# Substitutions in a nanobody against a Mycolicibacter tail assembly chaperone

The target is a tail assembly chaperone from Mycolicibacter, or possibly one domain of it.

Target sequence: MSDDVTVDRPEFGNYPAGTEVFSAKFDAEDFLDPEFNDGREYPDGAIISIKRGKPIPQAWIIRHAGMDYDLRLKLYLKIFADDDALMAIFDLNDEAYKEFFDAWDEDGGVTPGKSPRSTKPSKRKKRR

Starting nanobody, numbered sequentially along the chain: QVQLQESGGGLVQPGGSLRLSCAASGDDLSNYQVGWYRQAPGHQRELVAVKRRRREPKYTESVKGRFTISRDNARKMVYLQMNSLKPEDTAVYYCNAEPRLYSGKYPEEYDYWGQGTQVTVSS

The predicted pose of the binder on its target:
Amino acid sequence: MSDDVTVDRPEFGNYPAGTEVFSAKFDAEDFLDPEFNDGREYPDGAIISIKRGKPIPQAWIIRHAGMDYDLRLKLYLKIFADDDALMAIFDLNDEAYKEFFDAWDEDGGVTPGKSPRSTKPSKRKKRR
Amino acid sequence: QVQLQESGGGLVQPGGSLRLSCAASGDDLSNYQVGWYRQAPGHQRELVAVKRRRREPKYTESVKGRFTISRDNARKMVYLQMNSLKPEDTAVYYCNAEPRLYSGKYPEEYDYWGQGTQVTVSS
């Protein structure tokens, strides 16, 4: 075992057998510059896996009412992503990050505009 | 699985235009990086253009400003608009699709290629 071994195509996200997942392949250019990633560098072909998404339960939304949107997003994602996957997801540049989550939402059947990742202020539509 | 079929190649004079088309079957292309490559006799196959979901297209330097890649996911089509054609653009052009986003575990093999279409630019 060696702490210095670097894998050519790292895979992020490890889940119990049988877990439904969503996966994406990214290249080095899809990640932020290392100075923003605590020096982390990524090779071409890195795989990020996250559990399949699903619509947010109303009770969960109520429990976290009033929380800052970014903090709530991080808490939500921890339900679906292990620490290594979450680290890699937040090391993605803006285009890759949006591409990943748009596709993840579509795969999980999440309705646009109801995603916790919506950051547009005018997209908050109430159905109450 | 995706099958790709190119069309639109032909003979054209320098300065002319052609539009290459690539029809996909078997799967939706929205989760793929799509691209065009070309190979001239005696040369290695080279990248011409790629387009990823929600990304600016990328082009090899010799075609920037002259070629435009686009895609129509509803019709499962990928296009290459080639303007201001030069004799140096003469080659067989290949459509390519590489999966980038997957519902499930990452697949092992995934690059898909068309059969190619000949483009000849000559006086």

All structures and binding effects here are computed estimates that only experiments could confirm.

## E98->S + L101->E + G104->L

In the binder's CDR3, E98 forms a salt bridge with target K25, L101 rests against target F22, E99 and A103, and G104 hydrogen-bonds to target V21 and S23. Would you estimate that E98->S + L101->E + G104->L improves, impairs or maintains binding?

It greatly impairs predicted binding, and no reliable pose emerges. A carboxylate in place of leucine, beside target E99, is one plausible cause.

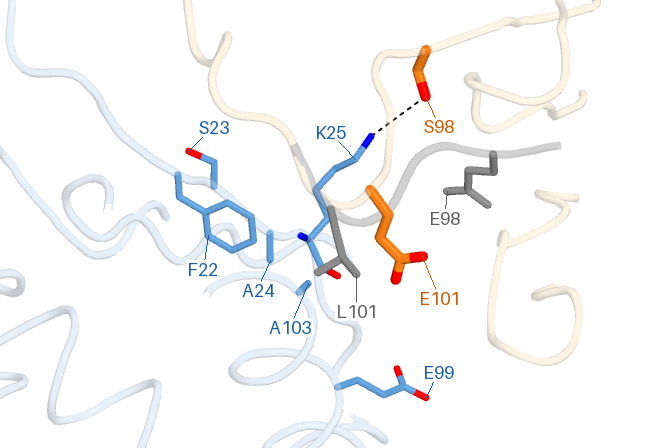
Binder L101->E and E98->S near target F22, K25 and E99, with old side chains gray, new ones orange and target residues blue. These views use one predicted model apiece and draw its polar contacts as dashes; the text follows the consensus of the predictions, so the two can differ.

## E56->F + R100->W + Y110->Q

Binder R100 pairs its backbone with target K25 and its charge with target D27, while binder E56 and Y110 only graze the target. Is my colleague right that E56->F + R100->W + Y110->Q binds more poorly than the running best?

Yes, predicted binding is far weaker, with no convincing placement. Tryptophan cannot make the salt bridge, which may contribute.

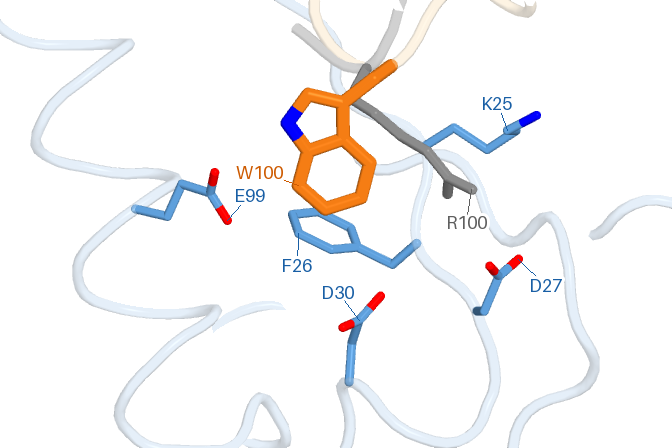
Binder R100->W near target K25, F26 and D27.

## R52->L + R53->I + R100->G + L101->G

In CDR2, binder R52 bridges to target D27, D30 and E99, and binder R53 to target E106. Binder R100 and L101 lie against the target's strand around F22 and K25. Can you tell me whether binding gets better or worse with R52->L + R53->I + R100->G + L101->G?

Much worse, the prediction says, and the pose is uncertain. Stripping positive charge from an acidic interface probably hurts, and adjacent glycines may loosen CDR3.

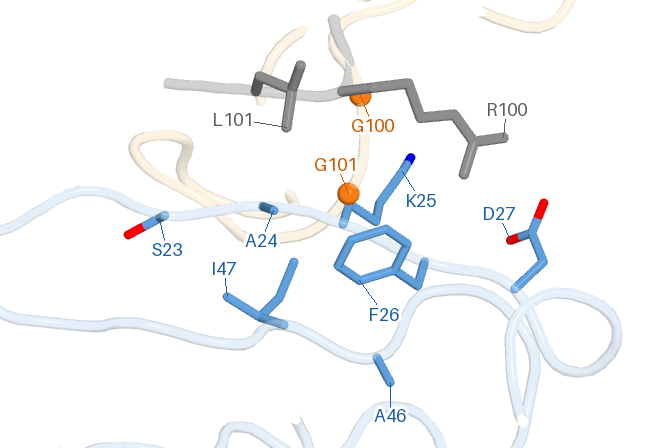
Binder L101->G and R100->G near target A24, K25 and D27, with the variant overlaid on the earlier pose.

## R52->K + R100->G + Y110->R

Binder R52 and R100 both reach target D27, and binder Y110 brushes target K25. Would the nanobody bind better or worse after R52->K + R100->G + Y110->R?

Far worse by prediction, without a trustworthy pose. Lysine conserves the charge at 52, so suspicion falls more on the glycine, or on the new arginine near target K25.

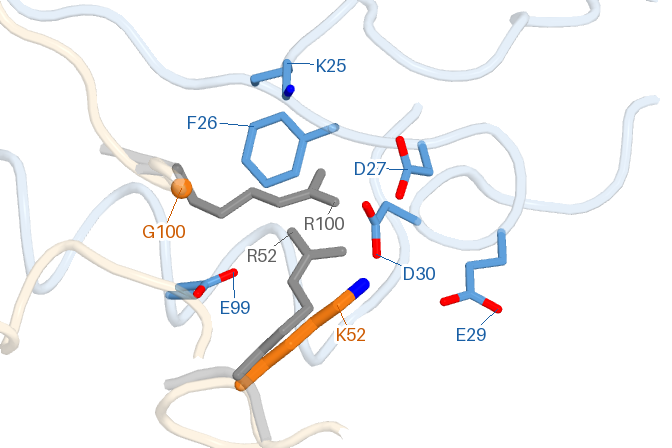
Binder R52->K and R100->G near target D27, D30 and E99, superimposed on the earlier pose.

## R55->F + K58->L + R100->N + G104->S

Binder R55 forms salt bridges with target D30 and E99, K58 with target E29, and R100 with target D27. Binder G104 pairs with the backbone of target V21. Before I order R55->F + K58->L + R100->N + G104->S, does it hurt binding?

Yes, predicted binding suffers badly, and no pose is dependable. Neutral side chains likely leave the target's carboxylates without partners.

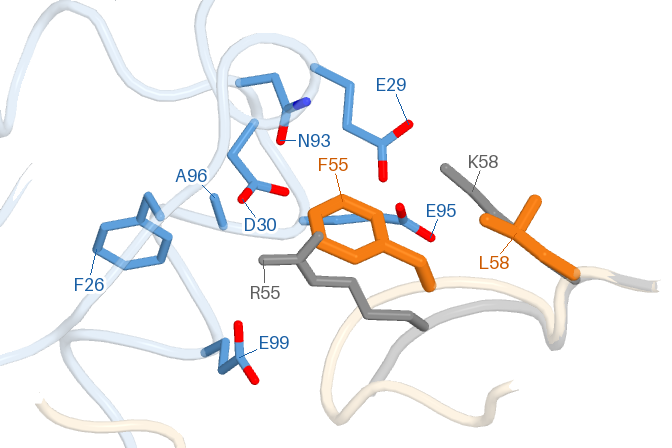
Binder R55->F and K58->L near target E29, D30 and E99, laid over the earlier pose.

## N31->I + K58->Q + E98->S + L101->I

Binder N31, in CDR1, skims target A103. Binder K58 and E98 pair with target E29 and K25, and binder L101 leans on target F22. What is your estimate for N31->I + K58->Q + E98->S + L101->I?

Predicted binding is severely impaired, with no credible pose. Lost salt bridges or isoleucine's different branching could be responsible. The starting design remains the running best.

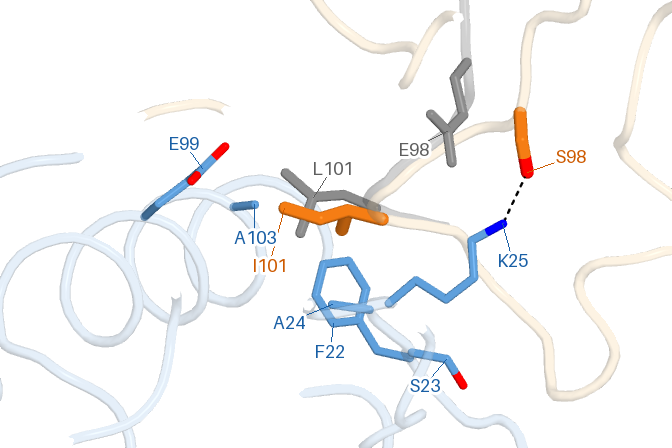
Binder L101->I and E98->S near target F22, K25 and A103.

## L101->Y + Y102->T + K105->P + Y106->I

Binder L101 touches target F22, E99 and A103, and binder Y102 pairs with the backbone of target S23. Binder K105 grazes target V21 and S23, while Y106 covers target K25 and I47. My colleague thinks L101->Y + Y102->T + K105->P + Y106->I weakens binding; do you agree?

No, it is predicted to bind more strongly, and it becomes the running best. Binder Y101 keeps leucine's contacts, adds target A24 and F100, and hydrogen-bonds to target E99. Binder T102 preserves the backbone pairing, while P105 and I106 touch only lightly. Tyrosine seems to fill the space between strand and helix better, though this step cannot assign it the credit.

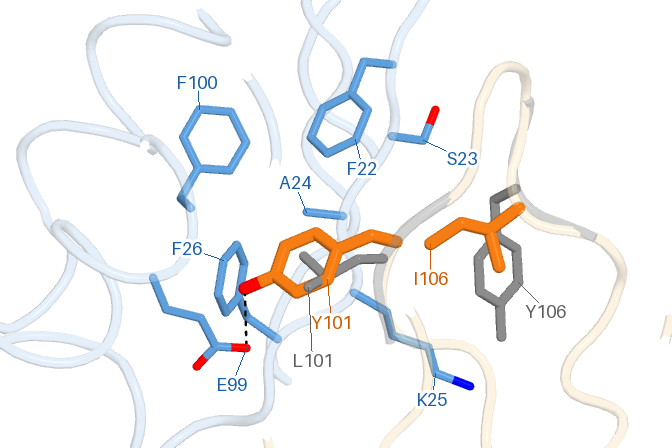
Binder L101->Y and Y106->I near target F22, A24, E99 and F100.

## R52->K + R54->E + Y110->T

Binder R52 now bridges to target D30 and E99. Binder R54 pairs with target D102 and lies against target E99, and binder Y110 has no steady contact. Does binding get worse or better with R52->K + R54->E + Y110->T?

Better, the model suggests, so these substitutions join the running best. Binder K52 bridges to target E29 and D30, and T110 has no lasting contact. Binder E54 gains a salt bridge with target K98, which may outweigh its nearness to acidic target D102.

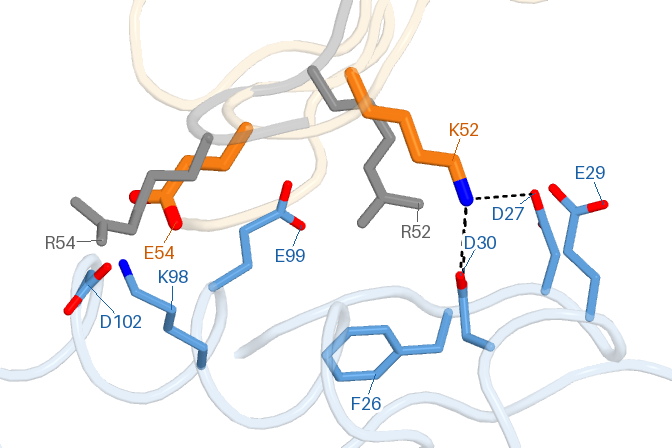
Binder R54->E and R52->K near target E29, D30, K98 and D102.

## K52->R + P99->L

Binder K52 pairs with target E29 and D30, and binder P99 barely reaches target K25. Would K52->R + P99->L bind better or worse?

Better, by prediction, and both substitutions are carried forward. The restored binder R52 bridges to target D30 and E99, while L99 still only grazes target K25. Arginine may span those acids better, or removing proline may ease the loop; the contacts cannot tell us which.

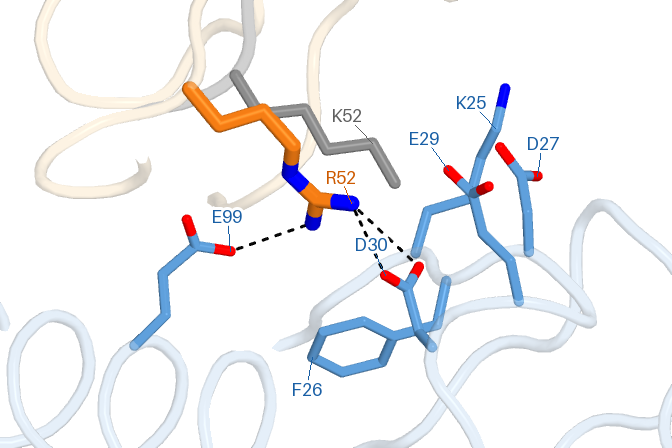
Binder K52->R near target E29, D30 and E99.

## R55->T + K58->E + R100->K + Y101->F

Binder R55, K58 and R100 engage the target's acidic patch around D30, and binder Y101 hydrogen-bonds to target E99. Before I order R55->T + K58->E + R100->K + Y101->F, will binding suffer?

Yes, predicted binding declines. Binder K100 keeps the bridge to target D27, and F101 keeps the packing but lacks the hydrogen bond. Binder T55 and E58 lose their salt bridges, probably a substantial part of the cost.

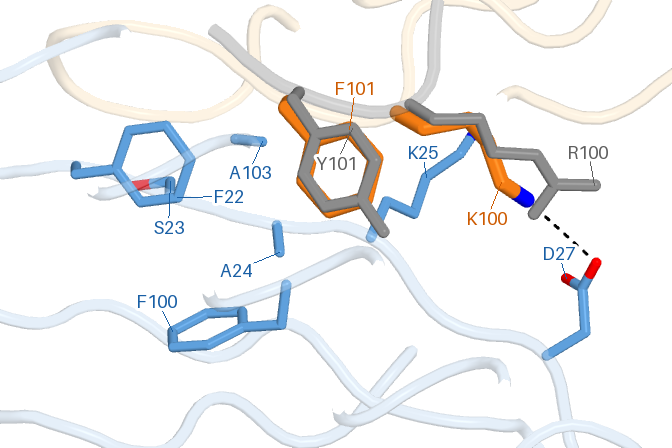
Binder Y101->F and R100->K near target F22, D27 and F100.

## E54->R + L99->P + Y101->L + P105->K

Binder E54 pairs with target K98, and Y101 nestles among target F22, F26 and F100. Binder L99 and P105 skim the target's strand. Does returning to the starting residues, with E54->R + L99->P + Y101->L + P105->K, improve, impair or maintain binding?

It sharply impairs predicted binding. Binder L101 loses target F26, F100 and the hydrogen bond to target E99. Binder R54 regains target D102 but faces the like charge of target K98. Both plausibly contribute.

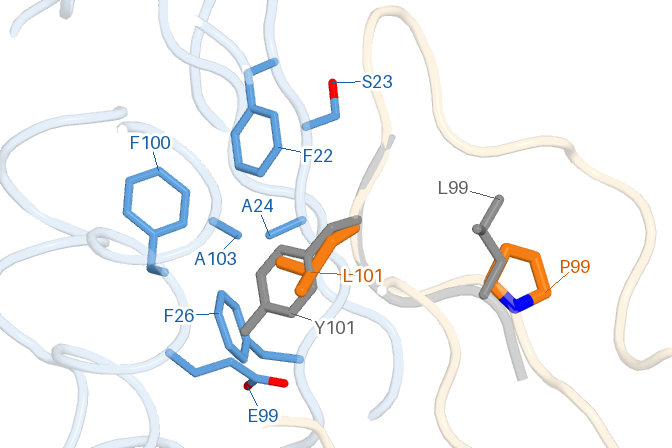
Binder Y101->L and L99->P near target F22, F26 and F100.

## D28->N + R53->Y + I106->E + T110->Y

Binder D28 has no steady contact, and R53 bridges to target E106. In the running best, binder I106 lies against target S23, A24, K25 and I47, and T110 hydrogen-bonds to target K25. Is my colleague right to expect poorer binding from D28->N + R53->Y + I106->E + T110->Y?

Yes, far poorer in the prediction. Binder Y53 loses the salt bridge, and Y110 trades its hydrogen bond for packing. Binder E106 gives up isoleucine's packing and approaches target E11, where repulsion is likely.

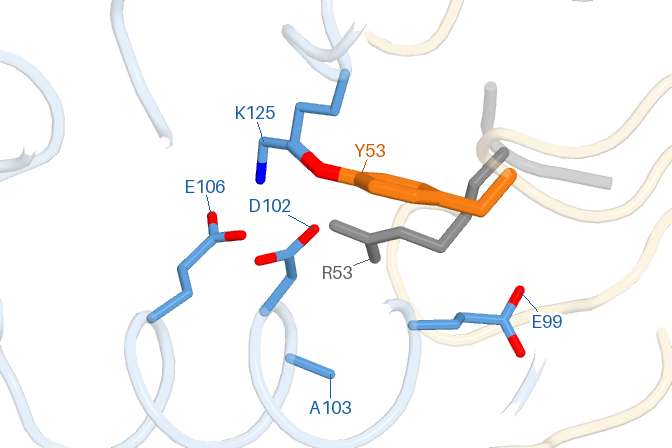
Binder R53->Y near target E99, A103 and E106.

## R52->T + E54->L + R100->Y + S103->D

Binder R52, E54 and R100 all make salt bridges, and binder S103 hydrogen-bonds to target D107. Can you tell me which way binding moves with R52->T + E54->L + R100->Y + S103->D?

It is predicted to get much worse. Binder T52, L54 and Y100 offer hydrogen bonds where there were charge pairs. Binder D103 gains a bridge to the target's R52 but sits near target D107, apparently too little compensation.

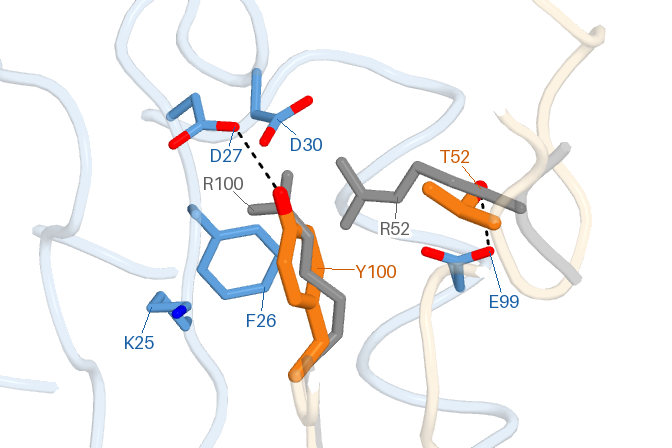
Binder R100->Y and R52->T near target D27, D30 and E99.

## R53->S + R100->Y

Binder R53 pairs with target E106, and binder R100 with target D27. Would the nanobody bind better or worse after R53->S + R100->Y?

Worse, according to the model. Binder Y100 retains the backbone pairing and hydrogen-bonds to target D27, while S53 touches only target E99. The bridge from binder E54 to target K98 also disappears. Neutral polar groups seem unable to replace both arginines together.

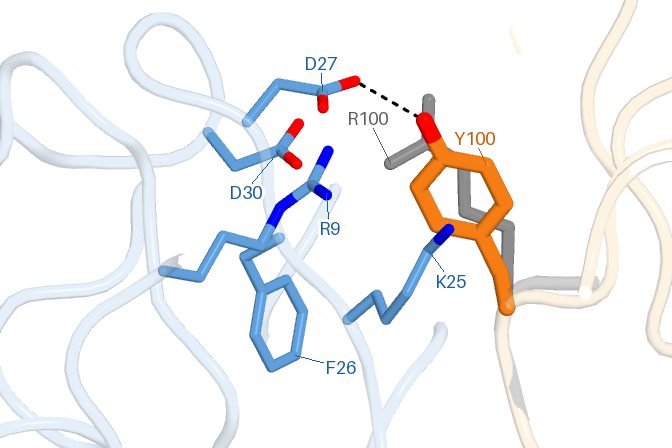
Binder R100->Y near target K25 and D27.

## R100->K + Y101->F + P105->Y + I106->T

Binder R100 holds target K25 and D27, and Y101 sits between the target's strand and helix. Binder P105 grazes target V21, and I106 packs against target I47. Is there any harm in ordering R100->K + Y101->F + P105->Y + I106->T?

Yes, predicted binding drops steeply. Binder K100 keeps target D27 but nears target R9, and F101 loses target F26, F100 and its hydrogen bond. Binder Y105 and T106 make no steady contact. Phenylalanine packed fully in the earlier variant, so the substitutions at 105 and 106 may have unsettled the loop.

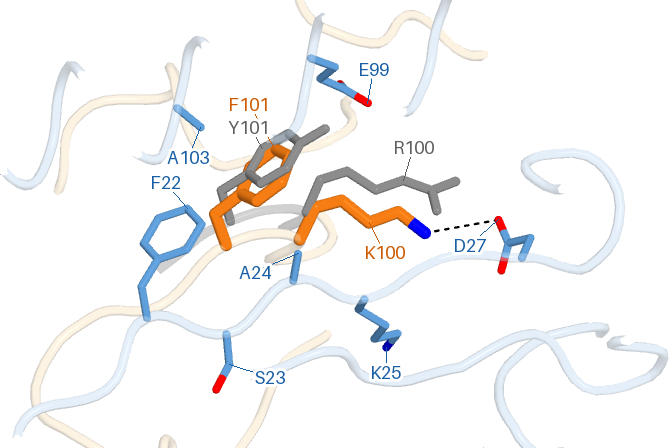
Binder Y101->F and R100->K near target F22, D27 and E99.

## R53->N + T102->F

Binder R53 lies against target E99 and A103 and bridges to target E106. Binder T102 pairs with the backbone of target S23. How would you estimate the effect of R53->N + T102->F?

It impairs predicted binding. Binder F102 keeps the pairing and adds packing on target S23 and K25, but N53 loses steady contact. Leaving target E106 without its partner is a plausible cost.

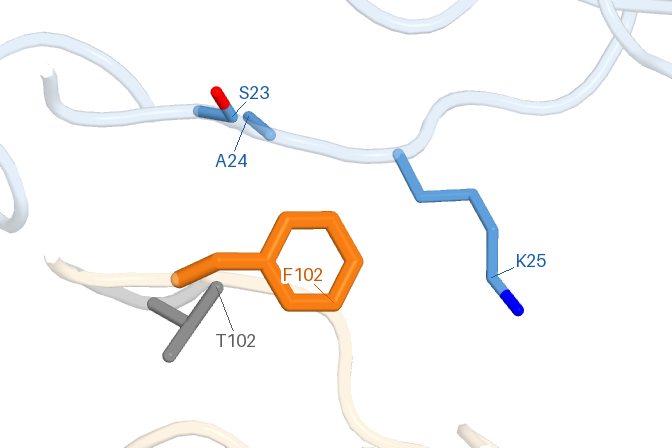
Binder T102->F near target S23, A24 and K25.

## R55->W + E98->Y + Y101->N

Binder R55 bridges to target D30 and E99, binder E98 to target K25, and binder Y101 packs among the target's phenylalanines. My colleague expects R55->W + E98->Y + Y101->N to bind more poorly; what is your opinion?

The prediction agrees: binding is far weaker and no reliable pose is found. The salt bridges cannot survive, and asparagine is probably too small and polar to replace the ring.

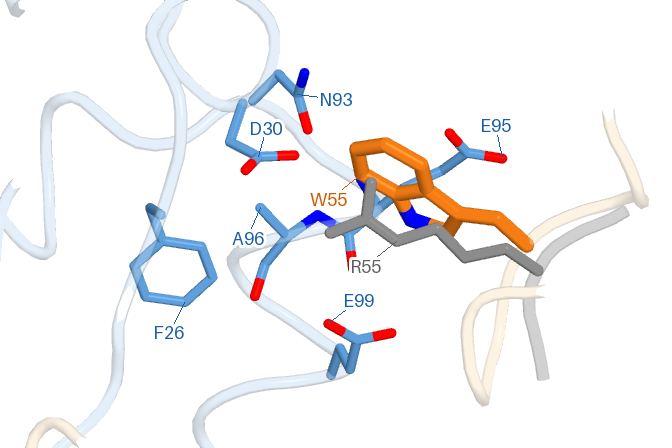
Binder R55->W near target D30, E95 and E99, overlaid on the earlier pose.

## D28->K + R53->N + L99->I + S103->T

Binder D28 makes no lasting contact, R53 pairs with target E106, L99 brushes target K25, and S103 hydrogen-bonds to target D107. Does binding get better or worse with D28->K + R53->N + L99->I + S103->T?

Most likely neither: predicted binding is comparable, and the running best stays. Binder I99 and T103 keep the old contacts, with T103 also touching the target's R52. Binder N53 loses the bridge to target E106, but binder K28 forms one. That handover may explain why this variant holds up when the earlier R53->N variant did not.

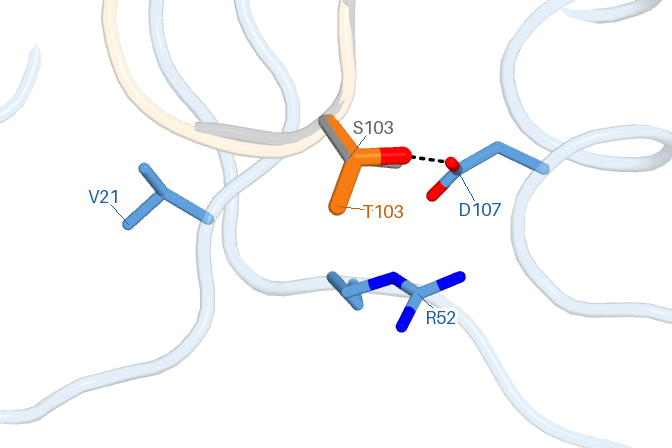
Binder S103->T near target V21, R52 and D107.

## The resulting design

The best design overall comes from the K52->R + P99->L step: QVQLQESGGGLVQPGGSLRLSCAASGDDLSNYQVGWYRQAPGHQRELVAVKRREREPKYTESVKGRFTISRDNARKMVYLQMNSLKPEDTAVYYCNAELRYTSGPIPEETDYWGQGTQVTVSS

It differs from the start by R54->E + P99->L + L101->Y + Y102->T + K105->P + Y106->I + Y110->T. Its predicted binding is far better, and its interface is modelled with confidence.

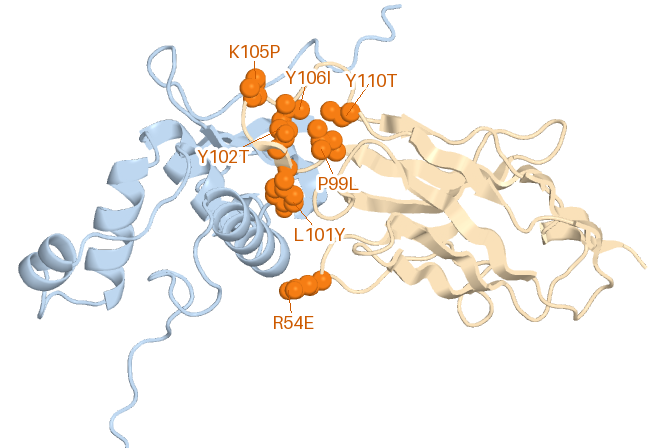
The final complex, with the target pale blue, the binder pale orange and side chains that differ from the start as orange spheres.

## What this target wants from a binder

Substitutions always came in groups, so preferences at individual positions are inferences. The predictions favor a CDR3 that pairs with the target's strand, using the backbones of binder R100, T102 and G104 against target K25, S23 and V21. They favor tyrosine at binder 101, with its ring among target F22, F26 and F100 and a hydrogen bond to target E99. A nonpolar side chain suits binder 106, over target I47, and a small hydroxyl-bearing one suits binder 103, beside target D107.

They also favor matching charges locally. Binder R52 and R55 serve target D30 and E99, K58 serves target E29, and R100 serves target D27. Target E106 appears to want a positive partner, from binder 53 or possibly 28. Glutamates at binder 54 and 98 meet target K98 and K25.

The predictions disfavor removing those positive charges without replacement, shrinking binder 101, and placing acids at binder 58, 101 or 106, near the target's own carboxylates.